The target was the DinB-like domain-containing protein from Dehalogenimonas, and the binder a 63-residue minibinder.

Target sequence: MNSLKKKLLLDSFVAAPDQLESALKSIDLKIVDWKPGQGEWSVRQVVFHVVDGEANYYLRIRKAIAEPGGTVIAYDQNKWTDHFDYPGRSIEEGLRLFRLLRTSTYQLMAQLPDSAWANTVQHSERGTLTLENLLNGTESHVLEHLRQIQDNVTRFANR

Starting binder sequence: MSIKEALIEVAIDLLGSSEFGISEDTKRAYARYIAAVLDNYSKEEKEELLEELKEEKKEKEKK

Predicted complex (target, then binder):
């Protein structure tokens, strides 16, 4: 992975907790549990999906670094969201957990030699993924859900 | 088009084409997020990054 592309991806990775916090601080509490439509997630559900996704990436990234060639496991995000419905769970607690998971992973990735970025894992559904693919995946995942949070806010305002 | 705007467009194209299709709404979210990160970069860093990402995009299009 090129030096400046790596810098951009890592800077974006470590900036995500502040971005998520900023997006959530602008949200009226009465929006947090509002669902935009049937089968769609509330802001709270999106937040805890992002936290659980980060926990999965935490393990996958560590596997790619320490056990290249190893297997990483898919999870069914809908089953997790359905079983882990979090009425009363604190979004502030979720944000703190997300920040700790990401900051810890950032510290490992920031020290890696360039050759490590070609390390691979075998994903049970997506096939062979490099560490670079995993980093890109964390960025895409957070960005999609930041958009989803903002979309919920806009749809609430227009309801 | 500024260097920052060109960087955002190339970065979105590379991320979207390499992982999965991206909606227009997701592209706008990427633009905002990448723009905020790039505000801390020097002009020289942005220029060099743009050249690196353009080369990567060319390599992907050959496949």
């Amino acid at each position: 992975m090129n030096s400046l592309k790596k810098k951009l991806l890592l800077d974006s990775f470590v900036a995500a907790p502040d971005q998520l916090e900023s997006a959530l601080k602008s949200i009226d509490l009465k929006i947090v549990d509002w669902k935009p439509g049937q089968g769609e997630w509330s802001v709270r559900q999106v937040v805890f999906h992002v936290v659980d996704g980060e926990a999965n990436y935490y393990l996958r990234i560590r596997k790619a670094i320490a056990e290249p060639g190893g297997t990483v496991i898919a999870y069914d995000q809908n089953k997790w969201t359905d079983h882990f419905d979090y009425p009363g769970r604190s979004i502030e607690e979720g944000l703190r957990l997300f920040r700790l998971l990401r900051t810890s992973t950032y510290q490992l990735m920031a020290q890696l030699p360039d050759s490590a970025w070609a390390n691979t894992v075998q994903h049970s559904e997506r096939g062979t993924l490099t560490l670079e693919n995993l980093l890109n995946g964390t960025e895409s995942h957070v960005l999609e859900h930041l958009r989803q949070i903002q979309d919920n806010v806009t749809r609430f305002a227009n309801r | 088009m500024s260097i920052k705007e060109a960087l955002i467009e190339v970065a979105i194209d590379l991320l979207g084409s390499s992982e999965f299709g991206i909606s227009e709404d997701t592209k706008r979210a990427y633009a905002r997020y990448i723009a905020a990160v790039l505000d801390n970069y020097s002009k020289e860093e942005k220029e060099e990054l743009l050249e690196e990402l353009k080369e990567e995009k060319k390599e992907k299009e050959k496949k």

Every structure and every binding outcome described here was computed by a structure prediction model; none was measured.

The first mutant carried two swaps in the binder's third helix: tyrosine in place of Leu49 and lysine in place of Glu56. In the starting design, Leu49 packed against the target's Leu4 and Leu8, while Glu56 formed a salt bridge with the target's Lys5, although the target's Glu132, of like charge, lay close by. The predicted entry for the pair listed its effect on binding as unfavorable, and the starting design remained the current lead. The model settled on no reliable pose, so no new contacts could be read. Lysine would have set a positive charge against Lys5, a plausible cause, but the two swaps could not be separated here.

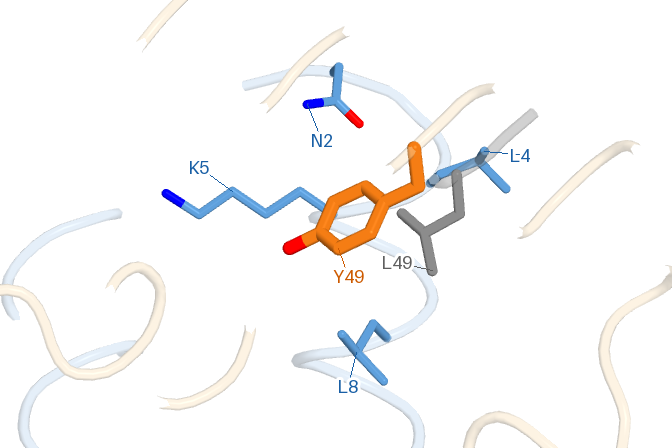
Close-up of tyrosine in place of Leu49, with the old side chain in gray, the new one in orange and the target's Asn2, Leu4, Lys5 and Leu8 in blue. In every panel, a dashed line is a polar contact in that particular model; the text follows the consensus of the predictions, so the two can differ.

The next mutant combined methionine in place of Leu15, in the binder's first helix, with phenylalanine in place of Val37, in its second. Leu15 had made only slight contact with the target's Asn136, whereas Val37 had packed against the target's Asp11 and Ser12. Adding both swaps was predicted to make binding weaker, and the lead was unchanged. Again no dependable pose emerged. The larger aromatic ring at position 37 may have fitted poorly, but the methionine could equally have contributed.

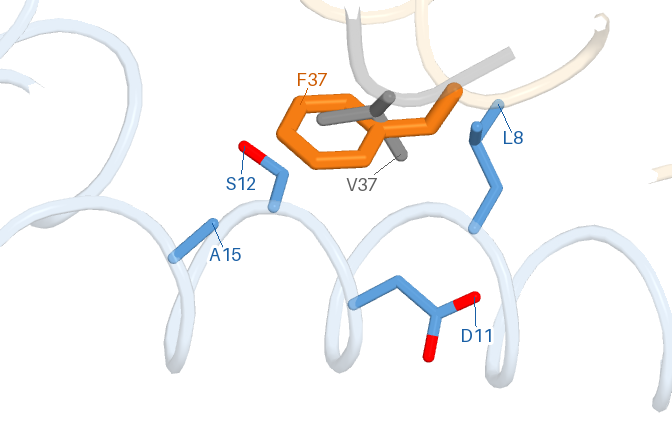
Close-up of phenylalanine in place of Val37, with the target's Leu8, Asp11, Ser12 and Ala15.

A single swap followed in the loop after the first helix, tyrosine in place of Phe20, a residue that had packed against the target's Ser140. Predicted binding remained comparable, and the swap was not carried forward. Tyr20 only grazed the target's Gly137, and elsewhere the binder's Glu52 no longer packed against the target's Asn2. The added hydroxyl apparently found no useful partner, and the original ring seemed to matter little.

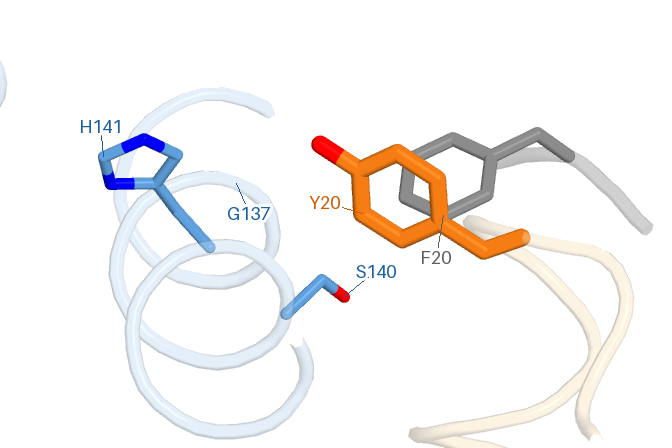
Close-up of tyrosine in place of Phe20, with the target's Gly137, Ser140 and His141.

Position 49 was then changed alone, to arginine in place of Leu49, which still packed against the target's Leu4 and Leu8. The predicted entry for this swap listed an unfavorable effect, and the current lead stood. No trustworthy pose was available to show where the arginine went. A likely reason is that a charged side chain was a poor substitute for leucine beside two target leucines.

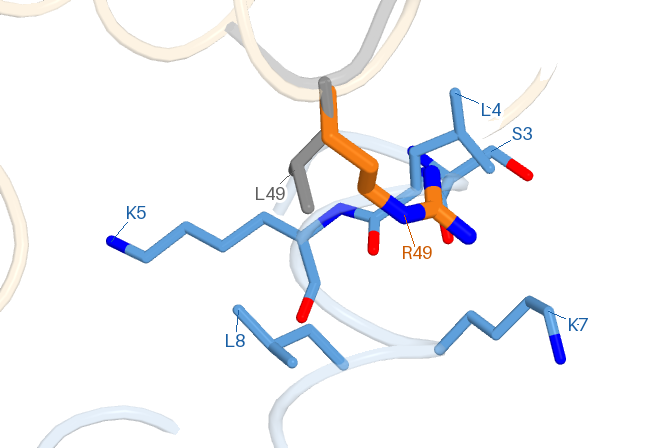
Close-up of arginine in place of Leu49, laid onto the earlier design's pose, with the target's Ser3, Leu4, Lys5, Lys7 and Leu8.

Two swaps in the second helix came next: valine in place of Tyr30 and histidine in place of Ala36. Tyr30 had packed against the target's Leu143, and Ala36 had come only marginally near the target's Gln19. Together they were expected to make binding weaker, so neither was kept. The model offered no firm pose. Valine is much smaller than tyrosine and could have given up contact with Leu143, though the histidine's share remained unknown.

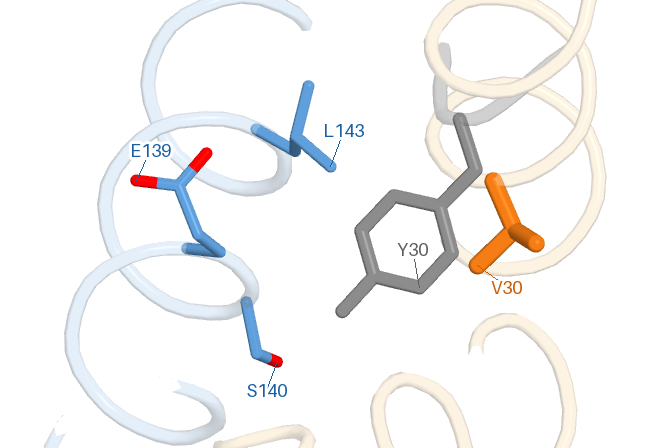
Close-up of valine in place of Tyr30, with the target's Glu139, Ser140 and Leu143.

At the start of the same helix, leucine was placed at position 25 in place of Asp25, which had packed against the target's Arg147. Computed binding of the target remained comparable after the swap, and the lead was retained. Leu25 packed against the same arginine. The negative charge of Asp25 therefore seemed to contribute little, since an uncharged side chain served about as well.

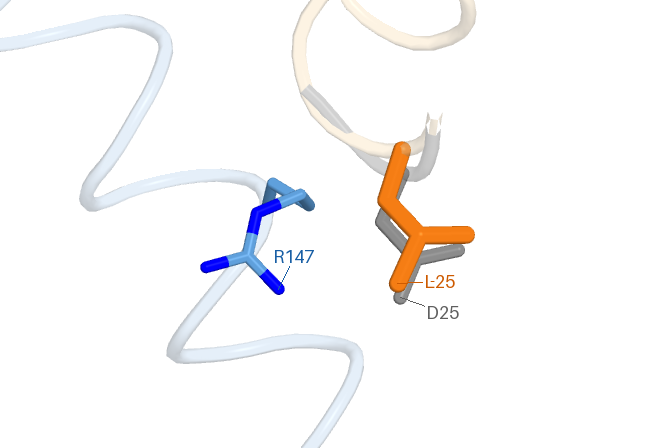
Close-up of leucine in place of Asp25, with the target's Arg147.

The following mutant had phenylalanine in place of Tyr33, in the middle of the second helix, where the tyrosine had packed against the target's Gln19 and Leu143. The predicted entry for this swap listed its effect as null, and it was not adopted. Phe33 packed against the same two residues. As the two side chains differ only in a hydroxyl group, that group was probably doing little for binding.

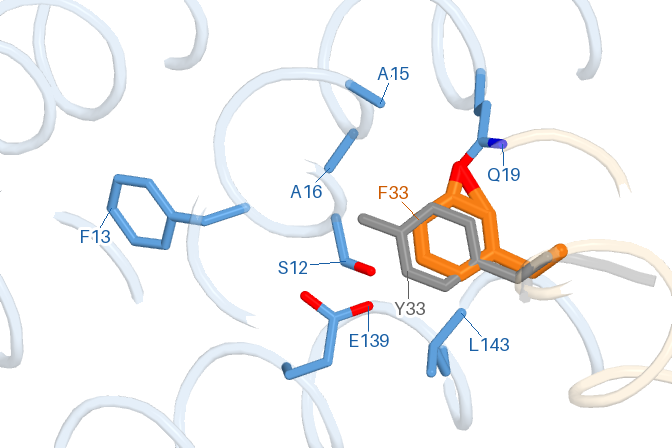
Close-up of phenylalanine in place of Tyr33, with the target's Ser12, Phe13, Ala15, Ala16, Gln19, Glu139 and Leu143.

Tyrosine in place of Leu49 was next tested by itself, against the same leucine contacts with the target's Leu4 and Leu8. Adding it was predicted to make binding weaker, so Leu49 stayed. No confident arrangement was returned, but the result showed that this swap was harmful without any change at position 56. The bulkier, more polar tyrosine probably did not suit the space that leucine had filled.

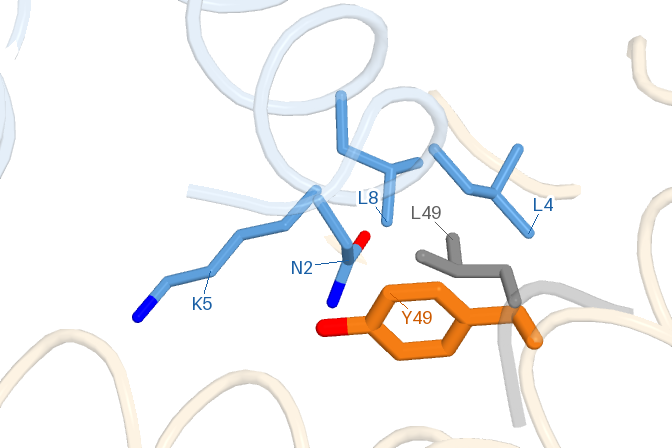
Close-up of tyrosine in place of Leu49 as a single swap, with the target's Asn2, Leu4, Lys5 and Leu8.

The next mutant paired tyrosine in place of Phe20 with histidine in place of Tyr33. As before, Phe20 packed against the target's Ser140, and Tyr33 against the target's Gln19 and Leu143. Predicted binding improved, and both swaps were carried forward in a new current lead. His33 hydrogen-bonded to Ser12, Gln19 and Glu139 of the target, including the backbone of Ser12, and packed against Ser12, Ala15, Gln19 and Leu143. Tyr20 touched the target's Arg126 only lightly. Because the tyrosine alone had changed little, the histidine, a polar side chain among polar neighbors, was the likelier source of the gain, although a joint effect was not excluded.

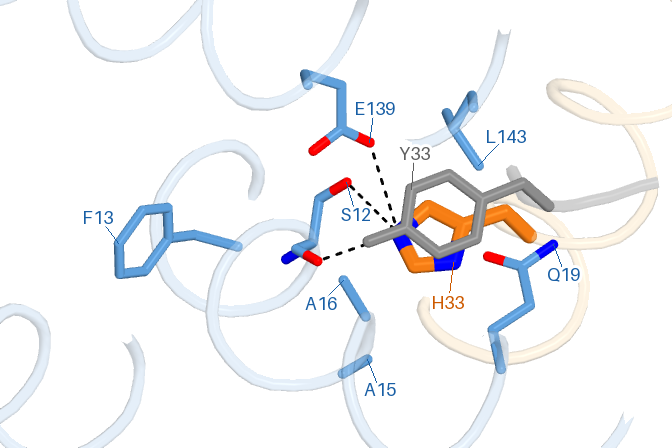
Close-up of histidine in place of Tyr33, with the target's Ser12, Phe13, Ala15, Ala16, Gln19, Glu139 and Leu143.

On this lead, isoleucine was introduced in place of Ala29, in the second helix, where the small alanine made only faint contact with the target's Leu143. The predicted entry for this swap listed its effect as favorable, and it became part of the current lead. Ile29 packed against Leu146, Arg147 and Gln150 of the target. The larger nonpolar side chain probably covered target surface that alanine could not reach.

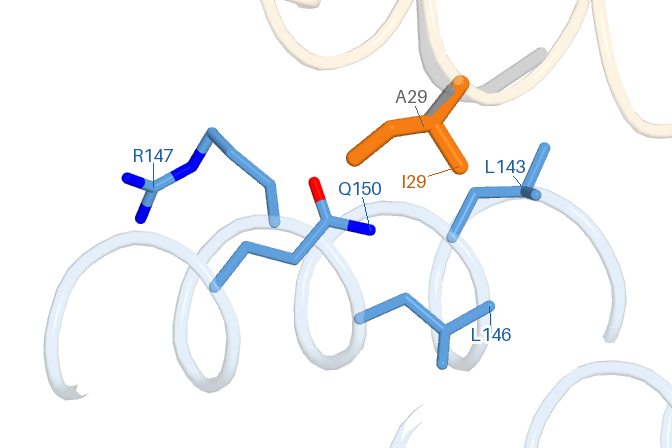
Close-up of isoleucine in place of Ala29, with the target's Leu143, Leu146, Arg147 and Gln150.

Attention returned to the third helix with tyrosine in place of Glu56, which packed against the target's Lys5 and held a salt bridge with it. Adding this swap was predicted to make binding far weaker, and Glu56 was retained. Tyr56 made only slight contact with Lys5. Several second-helix contacts also disappeared, including those of Thr26 with the target's Leu143 and Tyr30 with its Glu139. Loss of the negative charge opposite Lys5 was the simplest explanation.

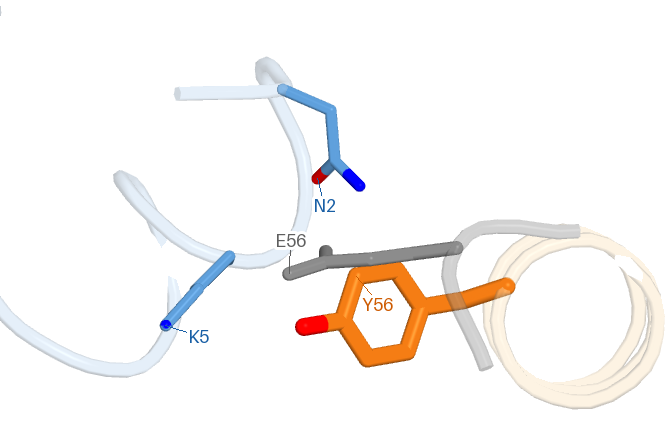
Close-up of tyrosine in place of Glu56, with the target's Asn2 and Lys5.

The same tyrosine in place of Glu56 was then combined with leucine in place of Ile29, the residue packed against the target's Leu146, Arg147 and Gln150. Predicted binding deteriorated sharply, and the lead did not change. Leu29 kept Leu146 and Arg147 but not Gln150, while Tyr56 only brushed the target's Asn2. The salt bridge with Lys5 was again absent, which may account for the result; what leucine did at position 29 could not be judged.

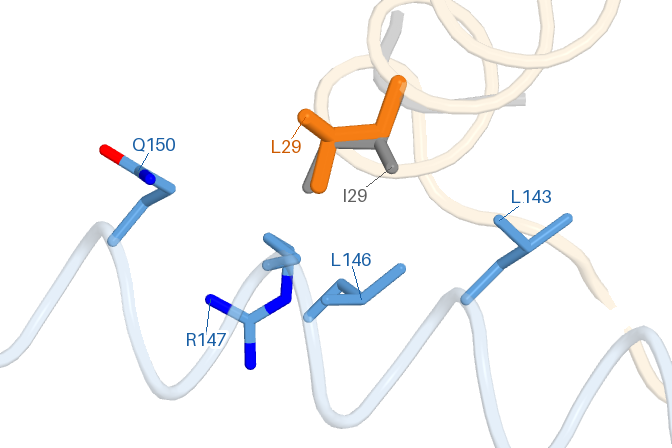
Close-up of leucine in place of Ile29, with the target's Leu143, Leu146, Arg147 and Gln150.

Phenylalanine in place of Leu49 was tried next, the leucine still lying against the target's Leu4 and Leu8. The predicted entry for this swap listed a strongly unfavorable effect, and it was discarded. Phe49 itself packed against Leu4, Lys5 and Leu8, yet neighboring Glu48 lost its packing on Leu4, and Leu53 and Glu56 lost theirs on Lys5. The larger ring may have kept its own contacts at its neighbors' expense.

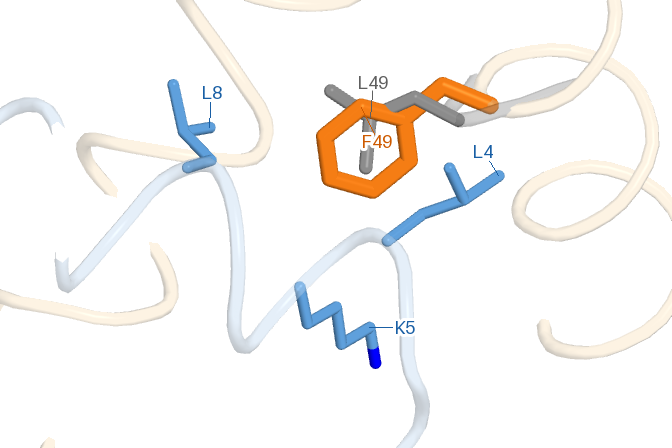
Close-up of phenylalanine in place of Leu49, with the target's Leu4, Lys5 and Leu8.

The next mutant had isoleucine in place of Val37, which in the current lead packed against the target's Asp11. Adding this swap was predicted to make binding tighter, and it was carried forward. Ile37 packed against both Asp11 and Ser12. Elsewhere, Leu15 gained packing on the target's Asn136, Ile29 on its Leu143 and Leu49 on its Lys5. A modest increase in nonpolar bulk apparently suited this position.

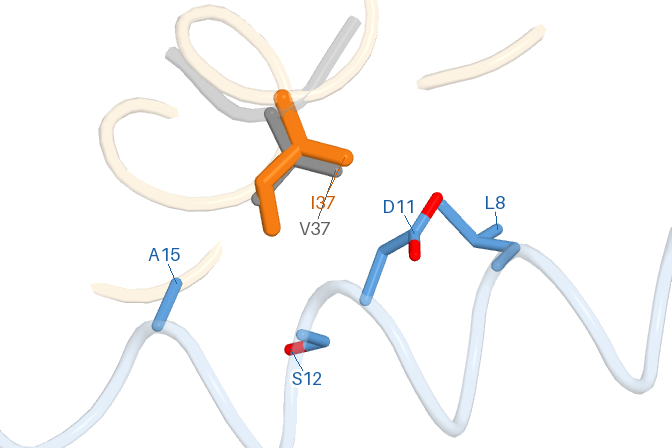
Close-up of isoleucine in place of Val37, with the target's Leu8, Asp11, Ser12 and Ala15.

Two first-helix swaps followed: asparagine in place of Leu15, now packed against the target's Asn136, and aspartate in place of Ser17, which had no steady target contact. Predicted binding deteriorated sharply, and neither was kept. Asn15 made only glancing contact with Asn136, Glu139 and Ser140 of the target, Asp17 made none that lasted, and the binder's Glu19 lost its hydrogen bond and packing with Ser140. Exchanging a nonpolar side chain for a smaller polar one may have loosened this region, but the pair left the cause open.

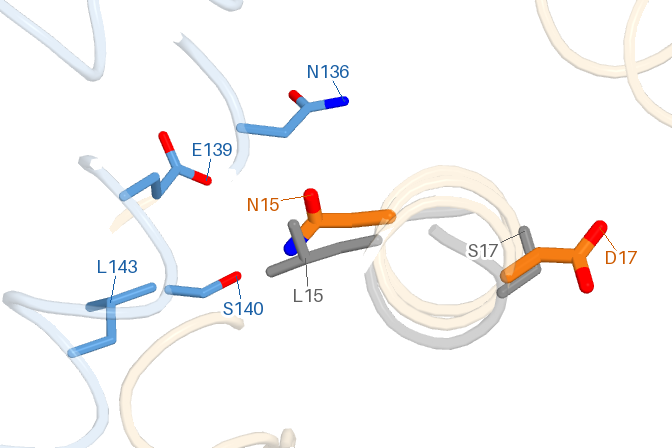
Close-up of asparagine in place of Leu15 and aspartate in place of Ser17, with the target's Asn136, Glu139, Ser140 and Leu143.

Aspartate in place of Ser17 was then examined alone, at the same position without steady target contact. The predicted entry for this swap listed its effect as null, and the serine stayed. Asp17 also lacked a steady contact, although neighboring Ser18 gained a hydrogen bond to the target's Asn136. A side chain away from the interface would be expected to matter little. The result also pointed to the asparagine at position 15, alone or jointly, as the source of the previous loss.

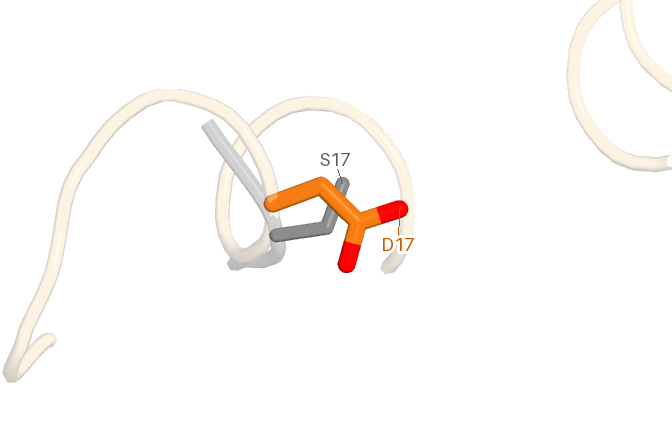
Close-up of aspartate in place of Ser17, with no target residue close enough to be drawn.

The next mutant joined methionine in place of Glu19, in the loop, with isoleucine in place of Leu49. Glu19 formed a salt bridge with the target's Arg126, hydrogen-bonded to its Ser140 and packed against Asn136 and Ser140; Leu49 packed against the target's Leu4, Lys5 and Leu8. Together the swaps were predicted to make binding weaker, and both were rejected. Met19 kept only the packing on Ser140, and Ile49 kept Leu4 and Leu8 but not Lys5. Uncharged methionine could not replace the salt bridge, though the isoleucine may also have contributed.

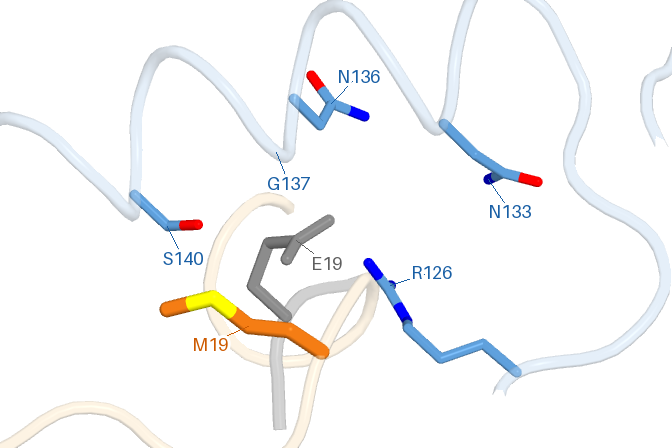
Close-up of methionine in place of Glu19, with the target's Arg126, Asn133, Asn136, Gly137 and Ser140.

Leucine in place of Gly16, a first-helix residue without steady target contact, was also modelled. Predicted binding remained comparable, and the glycine was kept. Leu16 lightly touched the target's Ser140 and Leu143. Leu15 moved its packing from the target's Asn136 to its Lys5, and Glu19 lost its packing on Asn136 and its hydrogen bond to Ser140. The small gain in nonpolar contact may have been offset by these losses.

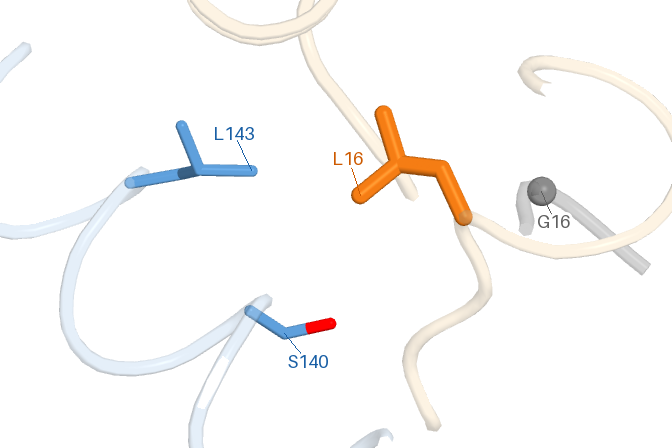
Close-up of leucine in place of Gly16, with the old binder laid onto the new pose and the target's Ser140 and Leu143 shown.

The best design overall was therefore the mutant that added isoleucine at position 37, carrying Tyr20, Ile29, His33 and Ile37 together. It was predicted to bind far better than the starting design.

Final binder sequence: MSIKEALIEVAIDLLGSSEYGISEDTKRIYARHIAAILDNYSKEEKEELLEELKEEKKEKEKK

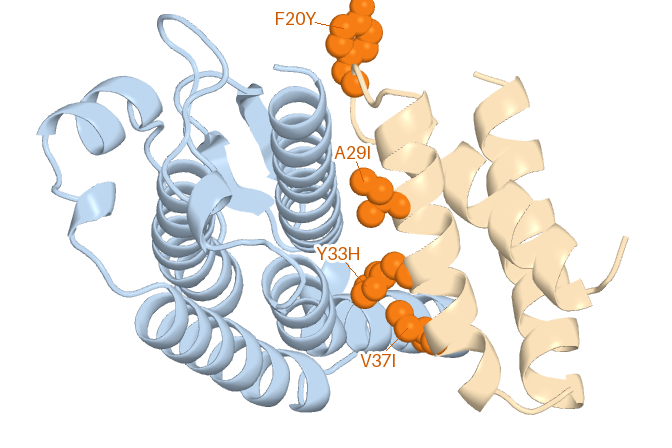
The whole final complex, with the target in pale blue, the binder in pale orange and the side chains that differ from the start as orange spheres.

Taken together, the predictions favored a binder whose second helix presents isoleucine at positions 29 and 37, against the target's Leu143 to Gln150 stretch and its Asp11 and Ser12 respectively, with a hydrogen-bonding histidine at 33 facing Ser12 and Gln19. In the third helix they favored leucine at 49, beside Leu4 and Leu8: tyrosine, arginine and phenylalanine each lowered predicted binding alone, while isoleucine was tested only alongside another swap. Position 56 called for an acidic residue opposite Lys5, where tyrosine was strongly disfavored. An acidic residue at 19, facing Arg126, and a nonpolar one at 15 also appeared worth keeping, though the evidence for both came from paired swaps. Positions 16, 17, 20 and 25 tolerated the changes tried. The main things to avoid were aromatic or charged side chains at 49 and loss of the negative charge at 56.